Editing a minibinder against a DUF5348 domain-containing protein

The target was a DUF5348 domain-containing protein from the Terrabacteria group.

Target sequence, possibly a single domain of the protein: MSAFLGPIHARMYGKVQAVNALADTIAAFSDAQSWTSALLTDLRASLPAPSGTLEQVIDLSQIHASLSGLVDQAERRLAFAVTHAIASDAAHIQDLCTLMENQGAQAAPQTTESCVAAWQTMDTYWLDGMPCDGGVQFLQTEPDEVIWSVHGQHPTPDYWTLRIHWMQGFCTKLHLRLEMLNDNTFRLTQEG

Starting minibinder: NSRRMRAALSLAIWQLEYEISYLEDLKDRLEQNGDDEEARRAIEIIERIIEALKRLKRFLERLR

Co-folded model of the target and the binder:
Amino acid sequence: MSAFLGPIHARMYGKVQAVNALADTIAAFSDAQSWTSALLTDLRASLPAPSGTLEQVIDLSQIHASLSGLVDQAERRLAFAVTHAIASDAAHIQDLCTLMENQGAQAAPQTTESCVAAWQTMDTYWLDGMPCDGGVQFLQTEPDEVIWSVHGQHPTPDYWTLRIHWMQGFCTKLHLRLEMLNDNTFRLTQEG
Amino acid sequence: NSRRMRAALSLAIWQLEYEISYLEDLKDRLEQNGDDEEARRAIEIIERIIEALKRLKRFLERLR
């Protein structure tokens, strides 16, 4: 059977591009802070991101394996950037959290029609493994309340700290309340 | 209740896209693992399910 690229593959590639851009942003920020001298250059040299459209970068005879490889590379690039940015001083994580809040706020639209719509927009910026991995499970879905759990592993222990701050920046921009109900479960509601 | 309906349809469409992708991946793995009668039968059932889910997804998109 011939394999074809569909909307899910484009969505996955958009997430790959967003995570790769975030890795570059963190690396460039570290260099600008003089925490590192050439982290962005080193990131690009050792873990290059794909250049081009989905059709140009995917092996159409192995769509799943190609996408899985792009996901893994983006995760490694993010972990590489974070790990090296804080290597000289673990306290740099605090400045990275502030950077993440700013990045989330910049990603947020001006308005949203529901918590579901806001969640779907946030989802376009982050990876939770491949679709077959079951990385997200919804527990509640209403226009004014979304509860979901996340499953999966990421190559840096700081991953969720940074992603939570990004989500907080995004949600604050939209006047939404983000809560952690436990270590892998989040609740998104309207502040009013 | 149009906000509630749009939210429900949007999430259902999102979930269908993920389920379709999961089943397409499962089918591809079964195709790689050989030519036995049971694998071929499973592939045929999976293909019918995928087509039904795609039809449902298109219908929900028109309602949204």
């Amino acid at each position: 059977m011939s394999a074809f690229l569909g909307p899910i593959h484009a969505r996955m590639y958009g997430k790959v591009q967003a995570v790769n851009a975030l890795a570059d942003t963190i690396a460039a920020f570290s260099d600008a802070q003089s925490w590192t001298s050439a982290l962005l250059t080193d990131l690009r040299a050792s873990l290059p991101a794909p250049s081009g459209t989905l059709e140009q970068v995917i092996d159409l005879s192995q769509i799943h394996a190609s996408l899985s490889g792009l996901v893994d590379q983006a995760e490694r690039r993010l972990a590489f950037a974070v790990t090296h940015a804080i290597a000289s001083d673990a306290a740099h994580i605090q400045d990275l959290c502030t950077l993440m809040e700013n990045q989330g706020a910049q990603a947020a639209p001006q308005t949203t029609e529901s918590c579901v719509a806001a969640w779907q927009t946030m989802d376009t910026y982050w990876l939770d493994g491949m679709p077959c991995d079951g990385g997200v499970q919804f527990l509640q879905t209403e226009p004014d309340e979304v509860i979901w759990s996340v499953h999966g592993q990421h190559p840096t222990p700081d991953y969720w700290t940074l992603r939570i701050h990004w989500m907080q920046g995004f949600c604050t921009k939209l006047h939404l309340r983000l809560e952690m109900l436990n270590d892998n479960t989040f609740r998104l509601t309207q502040e009013g | 209740n149009s906000r509630r309906m749009r939210a429900a349809l949007s999430l259902a469409i999102w979930q269908l896209e993920y389920e379709i992708s999961y089943l397409e991946d499962l089918k591809d793995r079964l195709e790689q693992n050989g030519d036995d009668e049971e694998a071929r039968r499973a592939i045929e059932i999976i293909e019918r399910i995928i087509e039904a889910l795609k039809r449902l997804k298109r219908f929900l998109e028109r309602l949204r």

All structures here were predicted, and every binding outcome was computed from their interfaces rather than measured.

Trial 1. R3N, near the start of the binder's first helix, was predicted to be damaging. It replaced a long, positive side chain with a short, neutral amide. Neither the starting design nor the variant could be placed reliably on the target, so no contact explained the difference. The starting design remained the current lead.

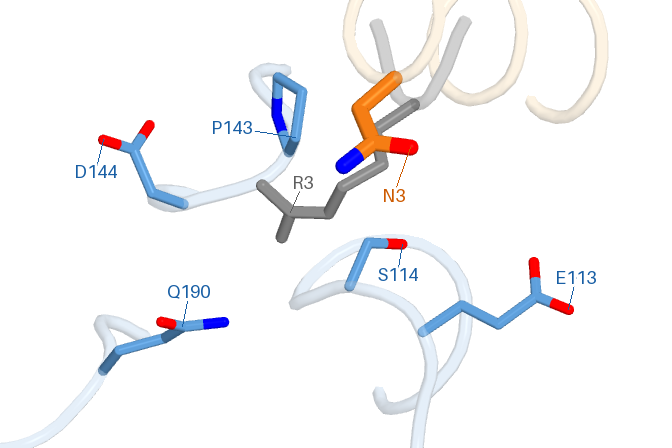
R3N, with the old side chain in gray, the new one in orange, and target residues including Glu113, Pro143 and Asp144 in blue. Each close-up shows one of several predicted models, with close polar atoms joined by dashes; a bond that most other predictions lack is treated as absent in the text.

Trial 2. D25H, farther along the first helix, was predicted to be tolerated, with no real change either way. Exchanging a carboxylate for an imidazole ring left the binder's position on the target uncertain, and the edit was not kept.

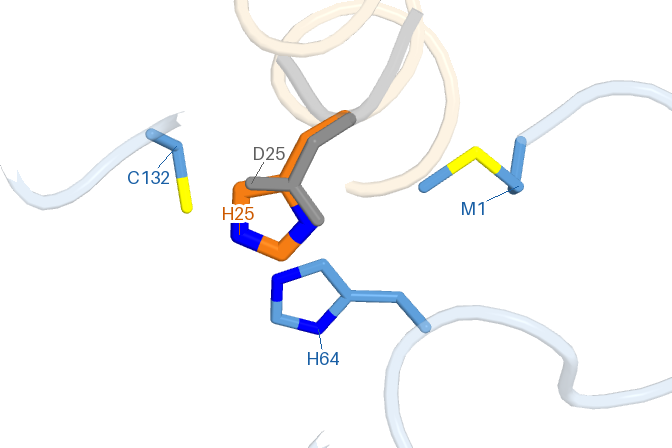
D25H, shown with target residues Met1, His64 and Cys132.

Trial 3. S10T and S21K together made the design less likely to bind, by the model. These small serines of the first helix became a branched threonine and a long, positive lysine. There was still no dependable pose from which to assign blame, and both edits were dropped.

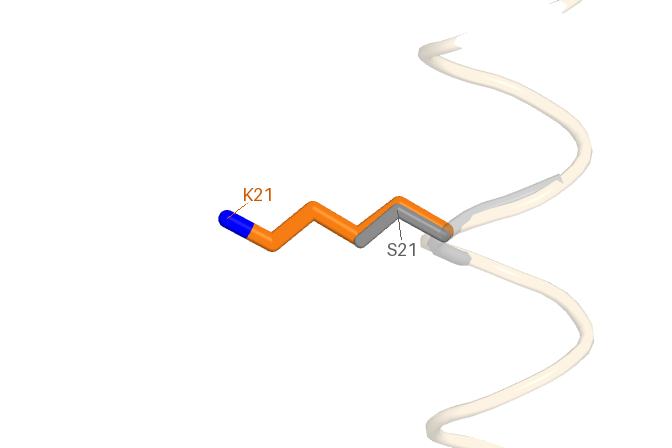
S21K, with the old binder laid onto the new pose and no target residue near enough to draw.

Trial 4. The combination of R6K, L11G and D25E was predicted to be damaging. Binder positions 6 and 25 kept their charges, while position 11 lost its hydrophobic side chain. Glycine may have loosened the first helix, but the docking remained too uncertain to offer any evidence. The starting design stayed the current lead.

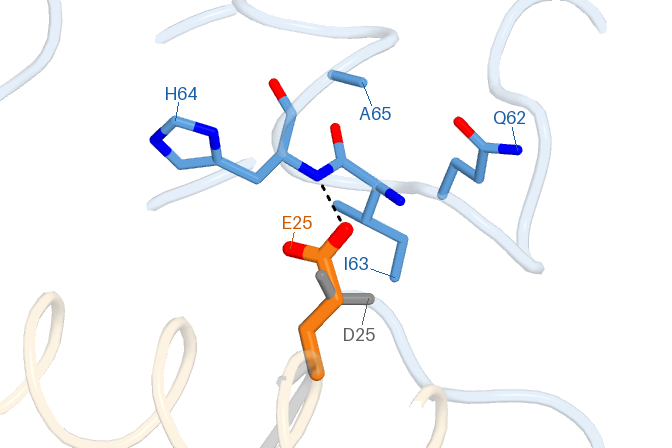
D25E, with the old binder laid onto the new pose beside target residues Gln62, Ile63, His64 and Ala65.

Trial 5. With S21F and D28E, the design became more likely to bind, by the model. A well-defined pose appeared, with the first helix against the target. Binder Phe21 settled into a largely hydrophobic pocket of target Ile8, His9, Met12, His64, Leu67, Met130 and Pro131. Binder Glu28 lay against target Gln62 and His64, hydrogen bonding to the backbone of Ile63, His64 and Ala65 and to the His64 side chain. The ring plausibly supplied buried surface and the glutamate extra reach, though this trial did not separate their effects. Both edits entered the current lead.

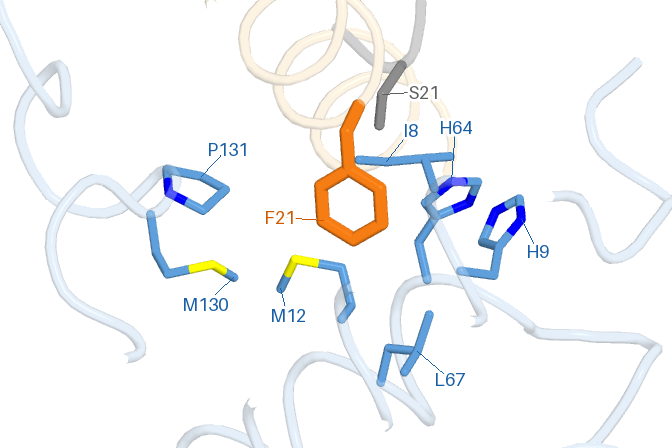
S21F among target residues Ile8, His9, Met12, His64, Leu67, Met130 and Pro131.

Trial 6. W14R with F21H left the design far less likely to bind, by the model. Binder Trp14 had rested against target Arg11, Trp119 and Asp123, with a hydrogen bond to Asp123, whereas the variant had no reliable pose. Arginine may have been repelled by target Arg11, and histidine may have been too small and polar for the pocket around position 21. Neither edit was kept.

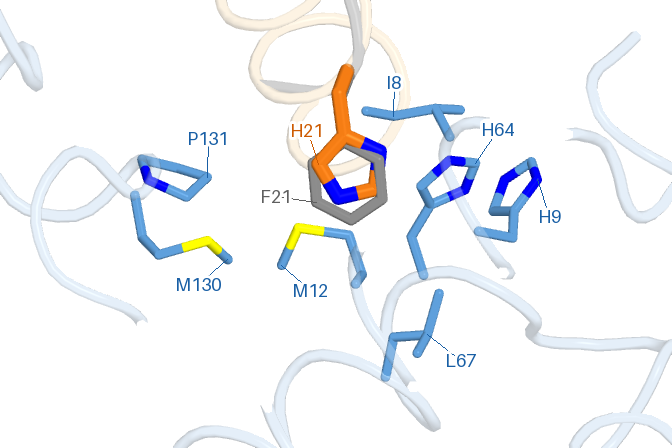
F21H, with the variant laid onto the earlier design's pose near target Ile8, Met12, His64 and Leu67.

Trial 7. R3K and F21L were predicted to be damaging as a pair. Binder Arg3 had touched target Pro143, and Phe21 had occupied the pocket, but after the edits the docking became uncertain. Since lysine preserved the charge, a reasonable guess was that leucine, although hydrophobic, could not replace a broad aromatic ring. A cost from R3K could not be excluded, and the current lead stood.

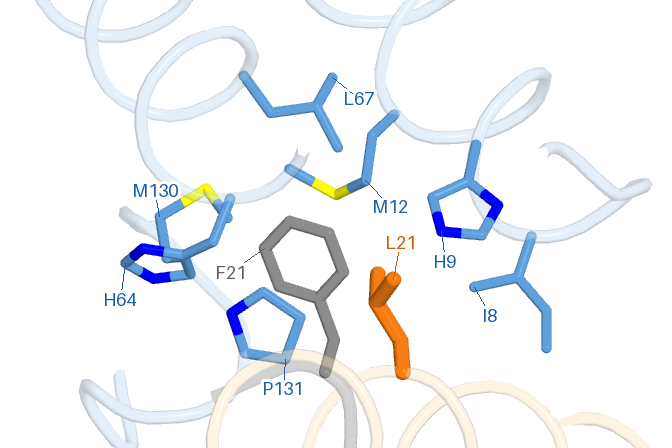
F21L, with target residues including Ile8, Met12, His64 and Met130.

Trial 8. E28I alone made the design less likely to bind, by the model, and was discarded. The isoleucine side chain could not form the hydrogen bonds that binder Glu28 had made to target Ile63, His64 and Ala65, and the binder no longer had a well-defined pose. This suggested that those bonds helped to position the helix.

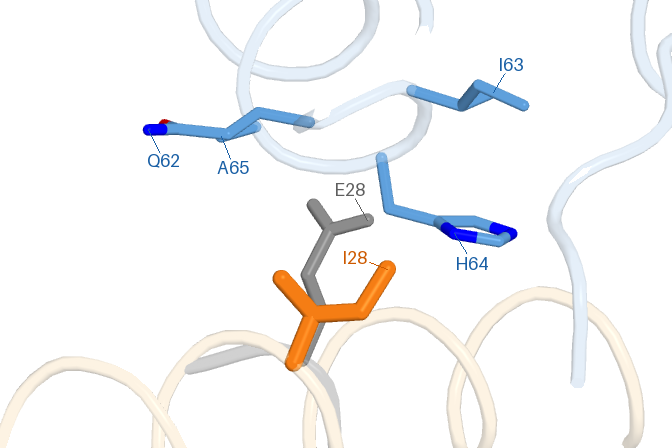
E28I, with the variant laid onto the earlier design's pose beside target Gln62, Ile63, His64 and Ala65.

Trial 9. F21W was predicted to be advantageous and joined the current lead. Like phenylalanine, binder Trp21 contacted target Ile8, His9, Met12, His64 and Leu67, although Met130 and Pro131 dropped out of its contacts in this structure. With no new partners to explain the gain, the larger indole may simply have filled the pocket better. That reading also fitted the poorer designs carrying serine, lysine, histidine or leucine here.

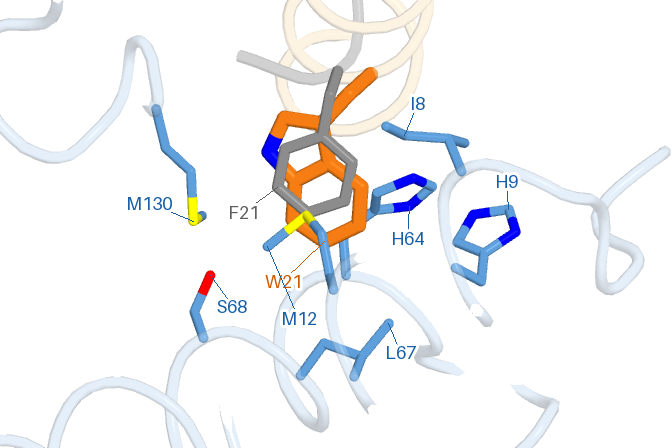
F21W among target residues Ile8, His9, Met12, His64, Leu67, Ser68 and Met130.

Trial 10. After L11M, the design was more likely to bind, by the model. Binder Met11 sat against target Val116, Phe138 and Thr141, just as leucine had, so the contacts did not account for the improvement. A flexible, unbranched side chain may have conformed more closely to this mostly nonpolar patch. The edit was carried forward.

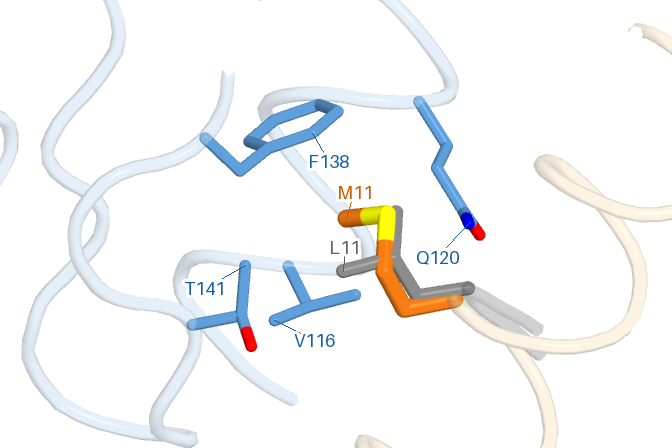
L11M beside target residues Val116, Gln120, Phe138 and Thr141.

Trial 11. W14F, Q32H and E37P were together predicted to be advantageous, and all entered the current lead. Binder Phe14 kept tryptophan's contacts with target Arg11, Trp119, Gln120, Asp123 and Phe138 and added Pro131, but gave up the hydrogen bond to Asp123. Binder His32 leaned on target Gln62, where glutamine had hydrogen bonded. Position 37, in the second helix, made no lasting target contact before or after. Binder Glu17 also traded a salt bridge with target Arg11 for contact with Ile8. No single edit could be credited, but the lost polar bonds appeared dispensable.

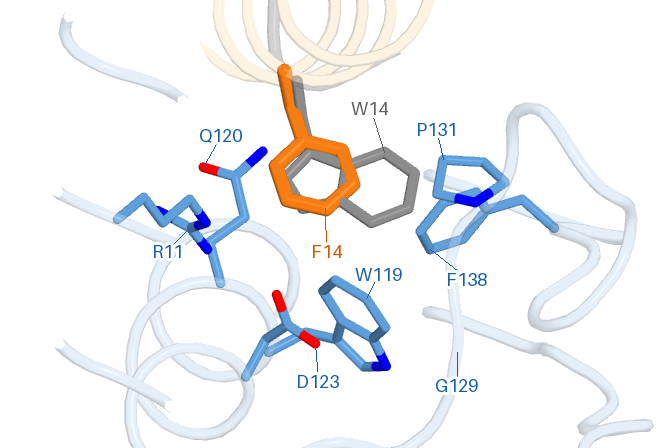
W14F, with target residues including Arg11, Trp119, Gln120, Asp123 and Phe138.

Trial 12. E28D with H32Y was predicted to be severely damaging. Binder Asp28 lost glutamate's hydrogen bonds to target Ile63, His64 and Ala65 and only grazed Met1 and Ala3, while binder Tyr32 found no consistent partner. Farther away, binder Phe14 parted from target Pro131, and binder Tyr18 from target Cys132. Aspartate has the same charge but is one methylene shorter, so reach probably mattered, although H32Y may have contributed. Both edits were dropped.

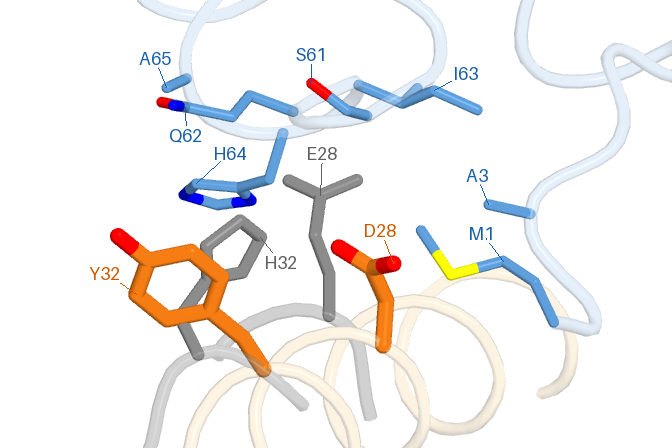
E28D and H32Y, with target Met1, Ala3 and the stretch from Ser61 to Ala65.

Trial 13. Y18D, in the middle of the first helix, made the design less likely to bind, by the model. Binder Tyr18 had covered target Ile8, Met12, Met130, Pro131 and Cys132; aspartate retained only Pro131 and formed a salt bridge with target Arg11. Among other shifts, binder Glu17 also paired with Arg11, while binder Glu28 lost its bond to the target Ala65 backbone. The new charge pairs apparently did not repay the lost hydrophobic cover, and Tyr18 was retained.

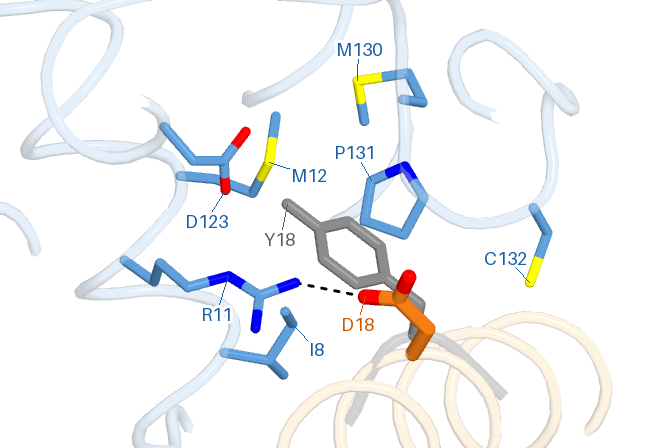
Y18D, with target residues including Ile8, Arg11, Met12, Met130 and Pro131.

Trial 14. Q15L and D25A gave a design that was more likely to bind, by the model, and it became the current lead. Binder Gln15 had only brushed target Phe138, whereas Leu15 nestled against both Pro131 and Phe138. Binder Ala25 touched target His64, as aspartate had. Binder Phe14 lost contact with target Asp123 and Pro131, and binder Arg6 no longer packed against target Glu113. Leucine's nonpolar fit offered the most visible explanation, though alanine's preference for helices could also have helped.

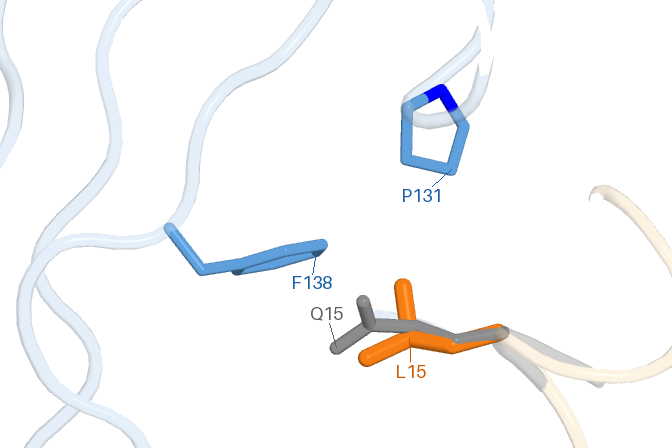
Q15L beside target residues Pro131 and Phe138.

Trial 15. Y18R and E19D were predicted to be damaging and were not kept. Binder Arg18 touched target Pro131 and hydrogen bonded to the Val136 backbone, but gave up Ile8, Met12, Met130 and Cys132. Binder position 19 lost only a glancing contact with target Cys132. The salt bridge between binder Glu17 and target Arg11 returned without rescuing the design. As with Y18D, a charged side chain seemed a poor substitute for the ring.

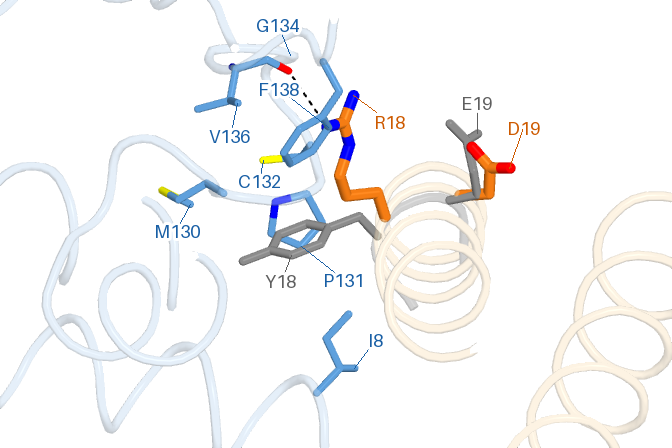
Y18R and E19D, with target residues including Ile8, Pro131, Cys132 and Val136.

Trial 16. With Y22R and E31I, the design was far less likely to bind, by the model. Binder Arg22 kept tyrosine's contact with target Cys132 and added a hydrogen bond to the Pro131 backbone, while position 31 lost a faint contact with target Met1. Binder Phe14, Leu15 and Tyr18 separated from target Gln120, Pro131 and Met130, respectively, although binder Trp21 gained Pro131. The central packing may have been disturbed, but these shifts did not clearly explain so large a decline. The current lead was unchanged.

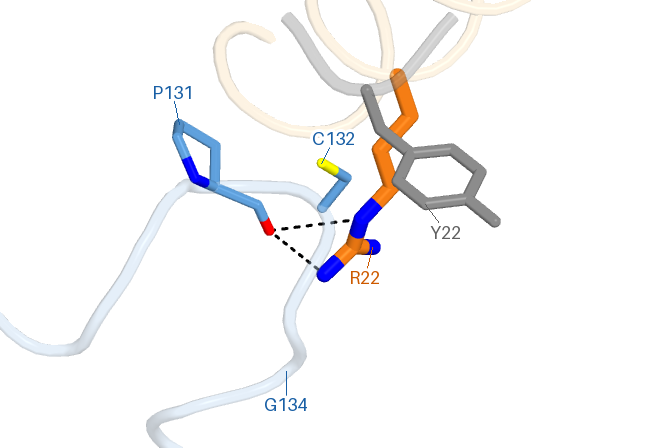
Y22R beside target residues Pro131, Cys132 and Gly134.

Trial 17. E28P was predicted to be highly damaging and was rejected. Binder Pro28 touched only target Met1, and the hydrogen bonds to Ile63, His64 and Ala65 disappeared. Binder His32 also left target Gln62, and binder Glu17 left target Ile8. Besides removing the carboxylate, proline probably distorted the helix, which could explain why it fared worse against its lead than isoleucine had.

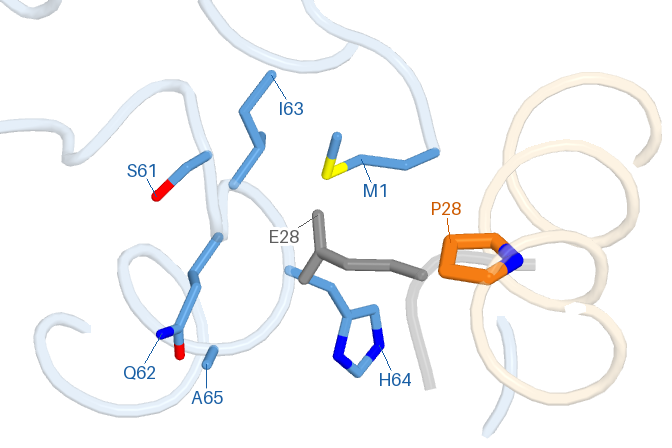
E28P, with target Met1 and the stretch from Ser61 to Ala65.

The best design overall came from trial 14 and was far more likely to bind than the start, by the model, with a confidently predicted interface. Its net edits were L11M, W14F, Q15L, S21W, D25A, D28E, Q32H and E37P.

Final sequence: NSRRMRAALSMAIFLLEYEIWYLEALKERLEHNGDDPEARRAIEIIERIIEALKRLKRFLERLR

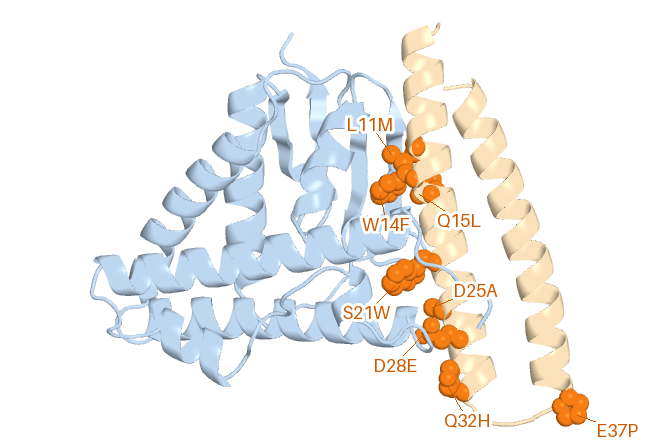
The whole final complex, with the target in pale blue, the binder in pale orange and the side chains that differ from the start as orange spheres.

The predictions favored a binder that laid one helix along the target, anchored at positions 21 and 28. Position 21 did best with a large aromatic, tryptophan over phenylalanine, in the pocket of target Ile8, His9, Met12, His64, Leu67 and Met130. Position 28 favored glutamate, which could reach and hydrogen bond to the target backbone from Ile63 to Ala65.

Along the same face, the model preferred Tyr18 over the target's Ile8, Met12 and Met130 to Cys132 patch, and Met11 against target Phe138 and Thr141. Binder Phe14, Leu15 and Tyr22 extended this nonpolar surface, although none was tested alone. Polar contacts completed the final interface, including salt bridges from binder Arg3, Arg4 and Arg6 to target Asp144, Glu142 and Glu113, respectively, whose individual worth was not established.

The predictions argued against shortening Glu28 or replacing it with isoleucine or proline, against smaller or polar residues at position 21, and against either charge at position 18. Arginine at position 14 or 22 appeared only in paired edits predicted to be severely damaging. In these trials, a new salt bridge or hydrogen bond never made up for a lost aromatic ring in the middle of the modelled interface.